# Reading the interface of a minibinder against a DUF218 protein

The starting design is a helical minibinder of 78 residues that rests its first and third helices on a DUF218 domain-containing protein from Bacteroidota.

Target sequence: MNNIILVLGAPNDAQGNLTTMAQDRLNCAFNLHLANPGFKILCTGGFGAHFNITEKPHYFYAYQFLMERGVPEQALEEGILSTNTITDFQLVKELVWQKKPDLLIVITSDFHMERAQILYSRYLNYPKVMFVPAISSLAKEDITRLIEHESRAKEILRKDIHMP

Starting binder: MKSDEKGQKLRLKFSNKFTEALIKRDLEELEKVAKEFYKKIDKDGDLDEDTLKTFKLMVDVMLRYFKFLAKKEKEKKQ

Predicted starting complex, target first:
Amino acid sequence: MNNIILVLGAPNDAQGNLTTMAQDRLNCAFNLHLANPGFKILCTGGFGAHFNITEKPHYFYAYQFLMERGVPEQALEEGILSTNTITDFQLVKELVWQKKPDLLIVITSDFHMERAQILYSRYLNYPKVMFVPAISSLAKEDITRLIEHESRAKEILRKDIHMP
Amino acid sequence: MKSDEKGQKLRLKFSNKFTEALIKRDLEELEKVAKEFYKKIDKDGDLDEDTLKTFKLMVDVMLRYFKFLAKKEKEKKQ
């Protein structure tokens, strides 16, 4: 069956503490896994100056979060050393197309979902997919700033895609 | 190829409706969306068996997820 919950990485601090954004995504994956225990969880995230400056990859902290909450290690796939959303999908593509899951679930933040779907279509494009937004618990001003960032990033992306 | 492209469009349509209902925390709308897509996949003769299997799994996964979330909310209020 090989069914997978793919969780797109979000930042951690210099002590390896997950941000609220990362925890919201992981709580969504945790609840999905509890409701559907046949799905394994695959977390992305390696290193990056604005993402993770520690000596361990981001997915290490993500898996620590999940195991502390009772997810067995056997339900976790080997994590992906990505540095951004594009490399999230590029590096996962081979694994997914080799495993041929009956369903791939992709989790990211609600505010990021539209851009993630565009990039998914370009760089991974496995057809048996379902996108599940992690509802953000961030403060309103933080969400507003993130939405504005997403709007600018999507405009740039639409210019690149719109070229015939 | 055409049945694959049609299945991808239907998958995206379901995902978008699911996302809208989830953001609004509207469990009744989510159940309605699931029923609508069950009816559509039962009536659509153009979808191949593999695509039908995928849609049924998607709906089952989402219904289990919603039931789980509803149960957690009731437990918090007790």

All structures here, and every verdict on whether binding rises, falls or holds, are computed rather than measured.

Helix 3 supplies most of the interface. Its Leu57, Met58, Val61 and Met62 cover a largely hydrophobic patch that includes target Phe39, Leu103, Met130 and Val132. Further along, binder Arg64, Tyr65, Leu-sized or larger neighbours such as Phe68, and Lys72 meet the stretch from target Asn31 to Asn36. Helix 1 follows target residues Pro127 to Ile135.

Each design is built on the best one so far, the reference, and compared with it. Mutations are always in the binder, and target residues are labelled as such.

## Helix 3 and the target helix

Val61Leu + Phe68Tyr + Asn16Ser + Lys53Tyr is flagged for a large drop in predicted affinity. Val61 sits against target Asn36, Phe39 and Met130, with a backbone hydrogen bond to the asparagine. Leucine loses that bond and the methionine contact, while Tyr68 gives up target Leu34 and Ala35. Larger side chains may fit these sites poorly, though their effects cannot be separated.

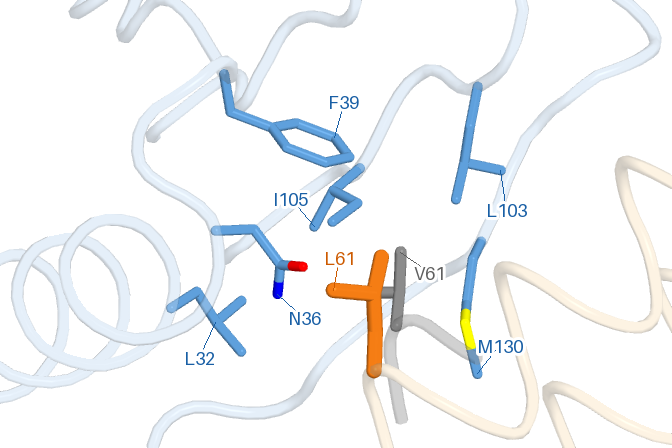
Val61Leu near target Asn36, Phe39 and Met130, with the old side chain gray, the new one orange and target residues blue. Only one of the repeated predictions is pictured each time, with dashes for its possible hydrogen bonds; only those that persist from model to model count as bonds in the text.

Benchmarked against the reference, Asn16Asp + Arg64Pro + Lys72Leu ranks lower for predicted binding. The hydrogen bonds from Arg64 to target Asn36 and from Lys72 to target Asn31 both disappear. Neither new side chain can donate one, and proline may also strain helix 3.

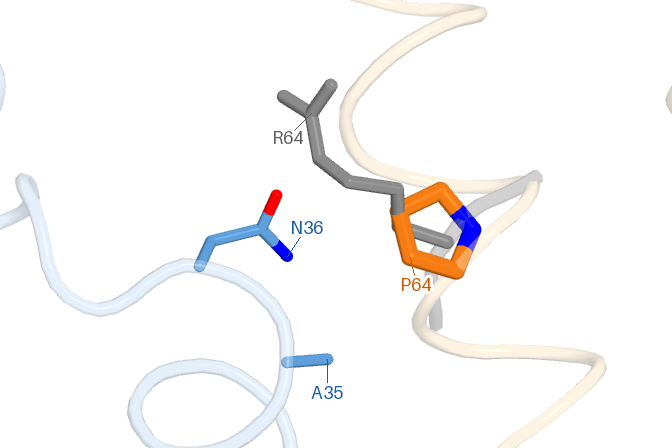
Arg64Pro beside target Ala35 and Asn36.

Under Gln8Ile + Asp50Gln + Tyr65Val, modelled affinity falls sharply. Tyr65 spans target Asn31 and Leu32, whereas the short, branched valine reaches only the leucine. Neutral Gln50 cannot keep the salt bridge to target Lys128, and binder Lys72 loses its hydrogen bond too.

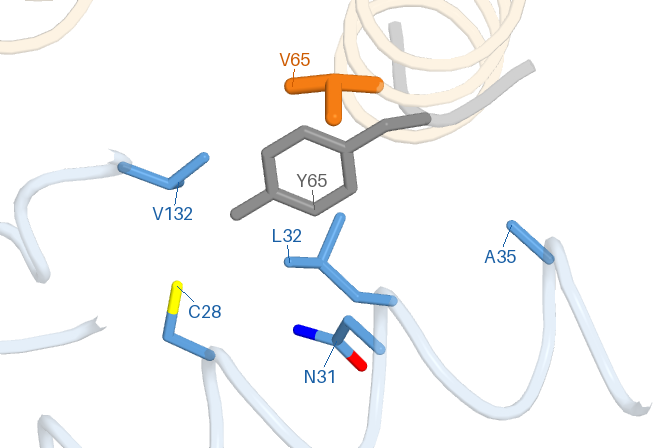
Tyr65Val with target Cys28, Asn31 and Leu32.

For Arg11Gly + Leu22Ile + Phe68Leu, the predicted outcome is a gain of affinity. Leu68 covers target Asn31, Leu34 and Ala35 as phenylalanine did, so a ring seems unnecessary. Ile22 retains target Pro133 and Ile135, while Gly11 gives up a hydrogen bond to the backbone of target Pro127. Elsewhere, binder Phe18, Ile23 and Lys53 pick up target Met130, Pro133 and Asp102 respectively, suggesting that the helices seat better overall. This design becomes the reference, and all three mutations carry forward.

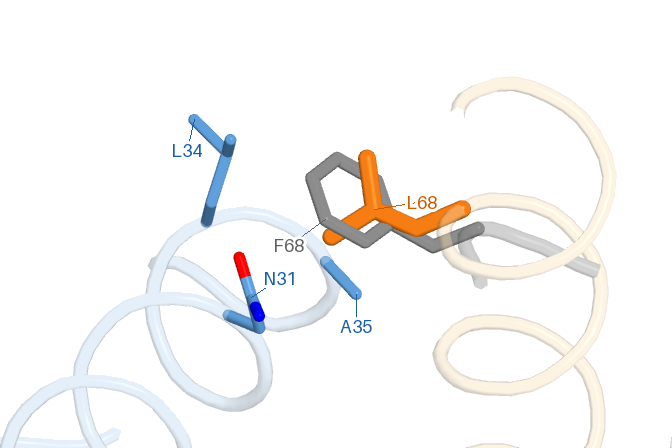
Phe68Leu against target Asn31, Leu34 and Ala35.

## The central patch and its polar rim

Arg25Phe + Met58Trp + Tyr65Ser is expected to be a much poorer binder than the reference. Trp58 still touches target Leu103 and Met130, but Ser65 trades the packing on target Asn31 and Leu32 for a hydrogen bond to target Asn36. As with valine, a short side chain may leave too much of the target helix uncovered. Binder Asp50 also loses its salt bridge.

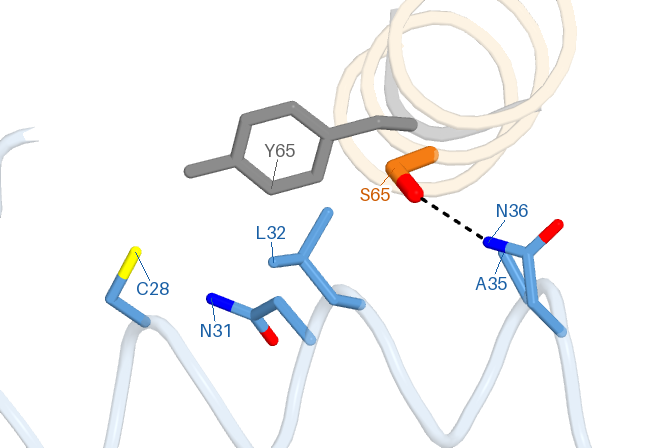
Tyr65Ser among target Asn31, Leu32 and Asn36.

The prediction flags Lys53Asn + Thr54Arg + Val61Ser + Arg64Ser as far weaker. Target Asp102 loses both its salt bridge with binder Lys53 and its backbone hydrogen bond with binder Thr54. Ser61 bonds to target Asn36 but abandons the hydrophobic patch, and Ser64 makes no lasting contact. The damage is probably shared between centre and rim.

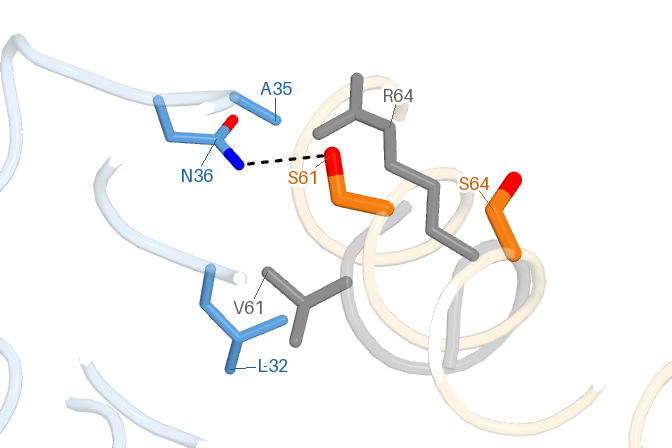
Val61Ser + Arg64Ser near target Leu32, Ala35 and Asn36, with the old binder laid onto the new pose.

Set against the reference, Arg25Trp + Leu57Trp + Arg64Asn ranks far lower for computed binding. Trp57 reaches target Asn3 but leaves target Leu103, and binder Lys53 stops packing against target Asp102. Asn64 preserves the hydrogen bond to target Asn36, and Trp25 finds no stable partner. The bulky indole at position 57 is a plausible cause.

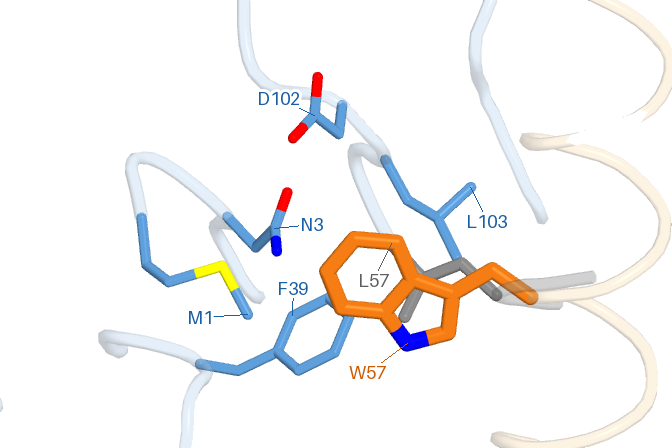
Leu57Trp with target Asn3, Phe39, Asp102 and Leu103.

With Lys53Arg + Met62Leu + Lys72Arg, predicted affinity moves downward. Leu62 still meets target Met130, and Arg72 still bonds to target Asn31. Arg53, however, lets go of target Asp102 despite keeping the positive charge, and helix 1 loses packing on target Met130 and Pro133. Even conservative mutations can rearrange a modelled interface.

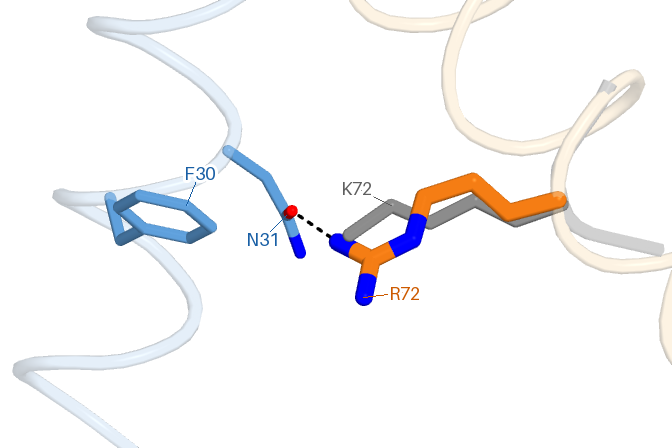
Lys72Arg beside target Phe30 and Asn31.

The computed result for Phe18Leu + Arg64His + Tyr65Phe + Leu68Met is a large loss of affinity. Leu18 only grazes target Met130, where the ring had packed, and binder Lys53 and Thr54 loosen their hold on target Asp102. The three mutated helix 3 residues keep nearly all their partners, so the contacts explain the size of the loss only partly.

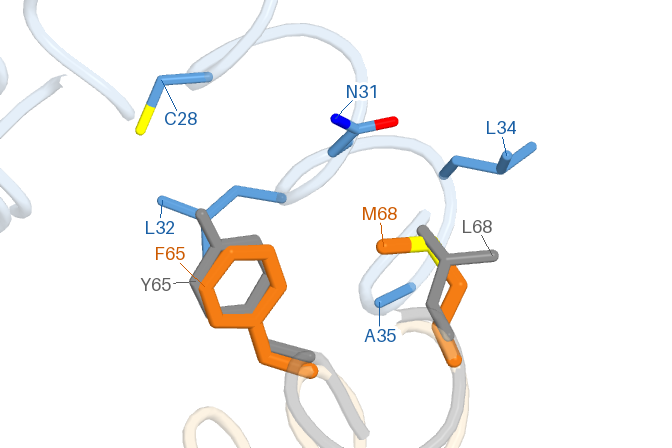
Tyr65Phe + Leu68Met along target Asn31, Leu32, Leu34 and Ala35.

## The target strand and the neighbouring patch

Gly7Ala + Thr19Asn + Leu27Arg + Met62Ser is predicted to bind better than the reference. Asn19 keeps threonine's contact with target Pro133 and adds a hydrogen bond to the backbone of target Phe131, a natural role for an amide beside a strand. Binder Leu12 and Ser15 gain packing on that strand, while Phe18 and Ile22 lose their contacts and Ser62 only brushes target Met130.

The new bond may drive the gain, but it is not tested alone. Ala7 and Arg27 have no steady target partners, though alanine could stabilize helix 1. All four mutations carry forward in the new reference.

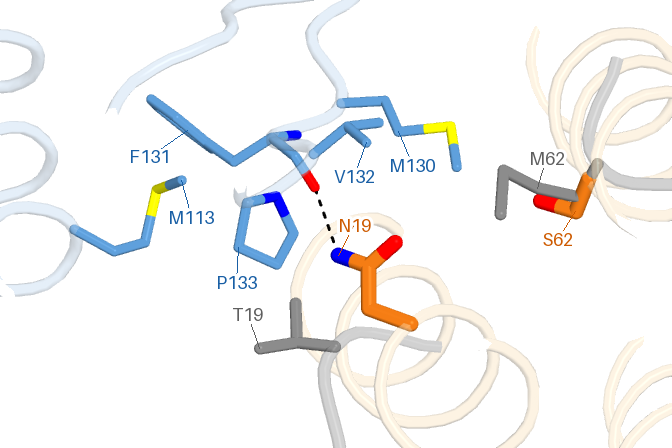
Thr19Asn + Met62Ser with target Met130, Phe131, Val132 and Pro133.

Glu29Leu + Arg64Asn + Tyr65Phe registers as roughly flat in predicted affinity, so the reference stays. Phe65 covers target Asn31 and Leu32 as tyrosine does, suggesting that the hydroxyl is dispensable. Asn64 retains target Ala35 and the bond to target Asn36, and position 29 lies off the interface. Both helix 3 mutations appeared earlier in much poorer designs, which shows the risk of blaming one member of a group.

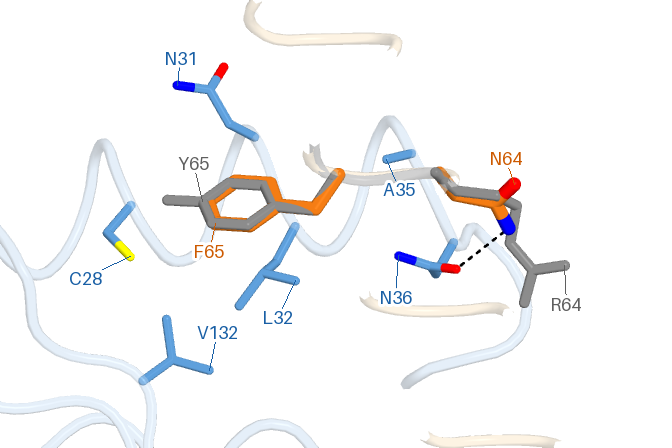
Tyr65Phe + Arg64Asn near target Asn31, Leu32, Ala35 and Asn36.

Compared with the reference, Leu12Gln + Ser15Tyr + Asn19Met + Val61Gln ranks far lower for predicted binding. No reliable placement emerges, so its contacts are unknown. In the reference, the three helix 1 positions line target Met130, Phe131 and Pro133, and Val61 meets target Asn36 and Phe39. Disturbing both helices together may be too much.

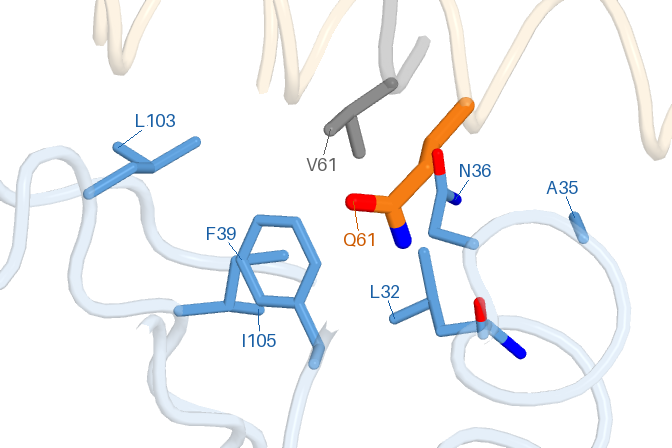
Val61Gln near target Asn36, Phe39 and Leu103, with the variant laid onto the reference pose.

Under Asn19Phe + Asp50Gln + Val61Asn + Arg64Met, expected affinity drops steeply, and the binder shifts position. Phe19 lies against target Met113 and Pro133, but its ring cannot replace the hydrogen bond to the strand. Asn61 bonds to target Asn36 while losing target Phe39, and Met64 scarcely reaches target Ala35. Polar and nonpolar groups seem to have swapped into places that suit them less.

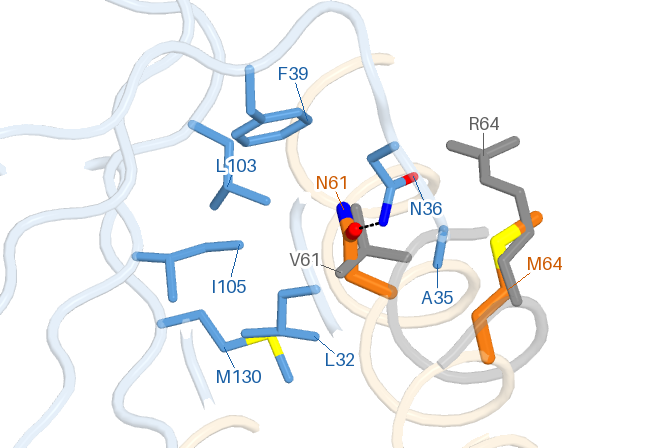
Val61Asn + Arg64Met with target Ala35, Asn36 and Phe39.

For Ser15Leu + Asn19Leu + Val61Asp + Leu68Tyr, the prediction is a heavy loss of affinity, with a pose too uncertain to read. Leu19 lacks the amide that bonds to target Phe131, and Asp61 would put a charge where valine meets target Phe39. Both are plausible costs, inferred from the reference.

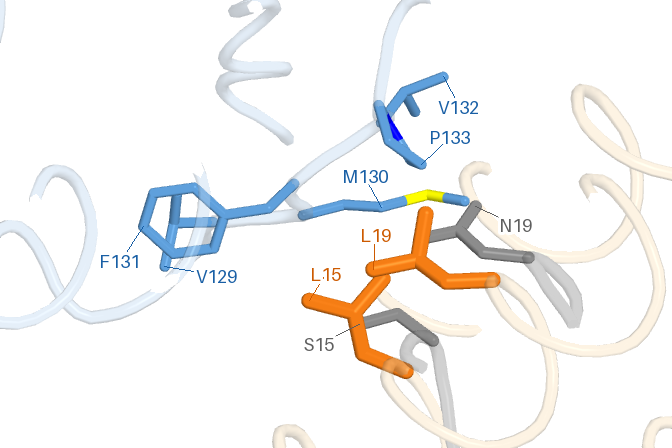
Asn19Leu + Ser15Leu along target Met130, Phe131 and Pro133, with the variant laid onto the reference pose.

## Along helix 3, from target Asp102 to Asn31

Asn19Ser + Lys53Glu + Leu57His + Leu68Tyr is modelled as a poorer binder than the reference. Ser19 keeps the bond to the strand, and His57 and Tyr68 keep their packing while adding bonds to target Asn3 and Asn31 respectively. However, Glu53 replaces the salt bridge to target Asp102 with a like charge, and binder Thr54 loses its bond there. The added hydrogen bonds apparently do not compensate.

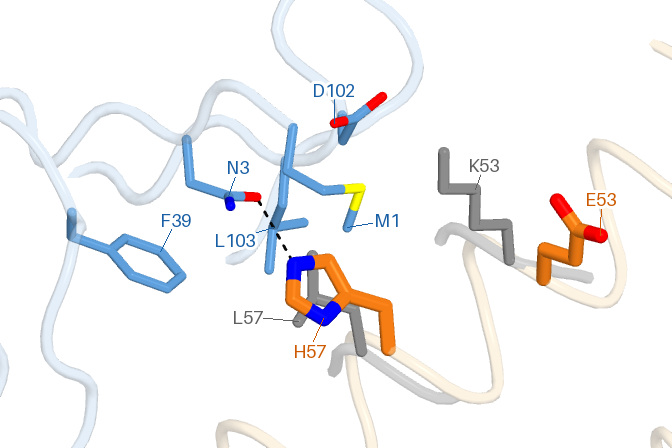
Leu57His + Lys53Glu near target Asn3, Phe39, Asp102 and Leu103.

Thr54Ala + Asp60Lys + Tyr65Leu + Lys77Asn comes out about level in computed affinity and is not carried forward. Leu65 still spans target Asn31 and Leu32, so reach may matter more than aromaticity. Ala54 keeps target Lys128 but loses the bond to target Asp102, perhaps offset by a new one from binder Ser15 to the backbone of target Phe131. Neither Lys60 nor Asn77 engages the target steadily.

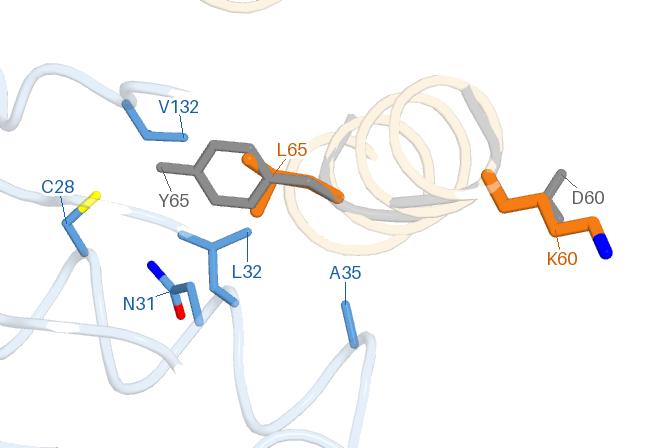
Tyr65Leu + Asp60Lys with target Cys28, Asn31, Leu32 and Ala35.

Benchmarked against the reference, Thr54Glu + Leu69Asp + Lys72Gln ranks lower for modelled binding. Gln72 maintains the hydrogen bond to target Asn31, but Asp69 loses leucine's packing on that residue. Glu54 stays against target Lys128 without bonding to the backbone of target Asp102. Since alanine also loses that bond in a design that holds level, the new negative charges or the missing leucine are likelier causes.

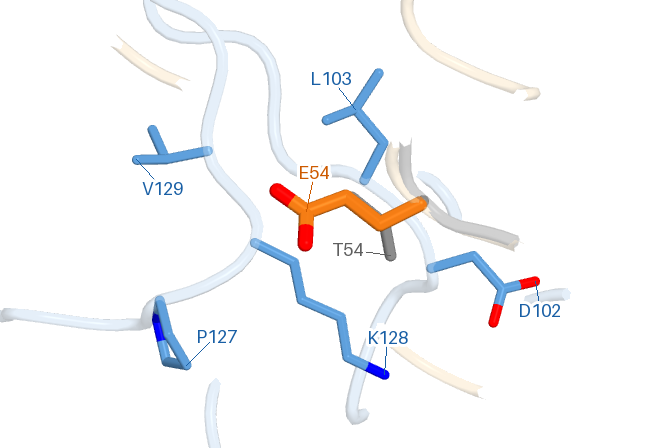
Thr54Glu beside target Asp102, Leu103 and Lys128.

## The whole interface

The best design overall is the start plus Arg11Gly + Leu22Ile + Phe68Leu and Gly7Ala + Thr19Asn + Leu27Arg + Met62Ser. Its predicted binding ranks far above that of the start, and its interface is modelled with confidence.

Final binder: MKSDEKAQKLGLKFSNKFNEAIIKRDREELEKVAKEFYKKIDKDGDLDEDTLKTFKLMVDVSLRYFKLLAKKEKEKKQ

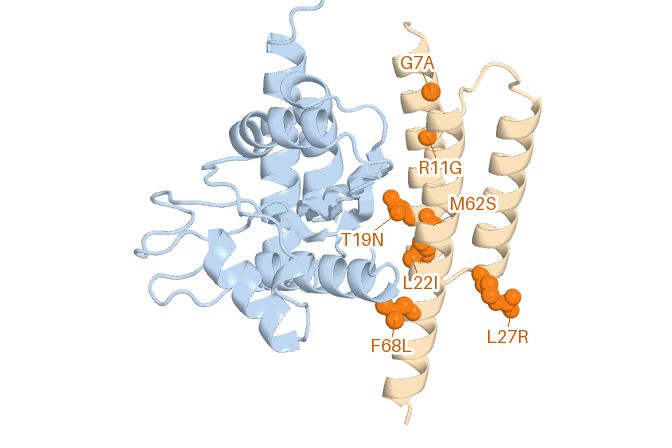
The final complex, with the target pale blue, the binder pale orange and side chains that differ from the start as orange spheres.

Because mutations always come in groups, the preferences at each position are inferences. At the centre, the predictions favor moderately sized hydrophobic side chains: binder Leu57, Met58 and Val61 over target Phe39, Leu103 and Met130. Every design that replaces Val61, whether with leucine or with a polar or charged residue, ranks far lower. Against the target helix, they favor tyrosine, phenylalanine or leucine at binder position 65, and leucine at 68 and 69.

Around that centre, the predictions favor specific polar partners: binder Lys53 for target Asp102, Asn19 for the backbone of target Phe131, arginine or asparagine at 64 for target Asn36, and Lys72 for target Asn31. They disfavor short side chains at 65, rings at 57, tyrosine at 68, proline at 64, hydrophobic replacements at 19, and acidic residues at 53, 54, 61 or 69.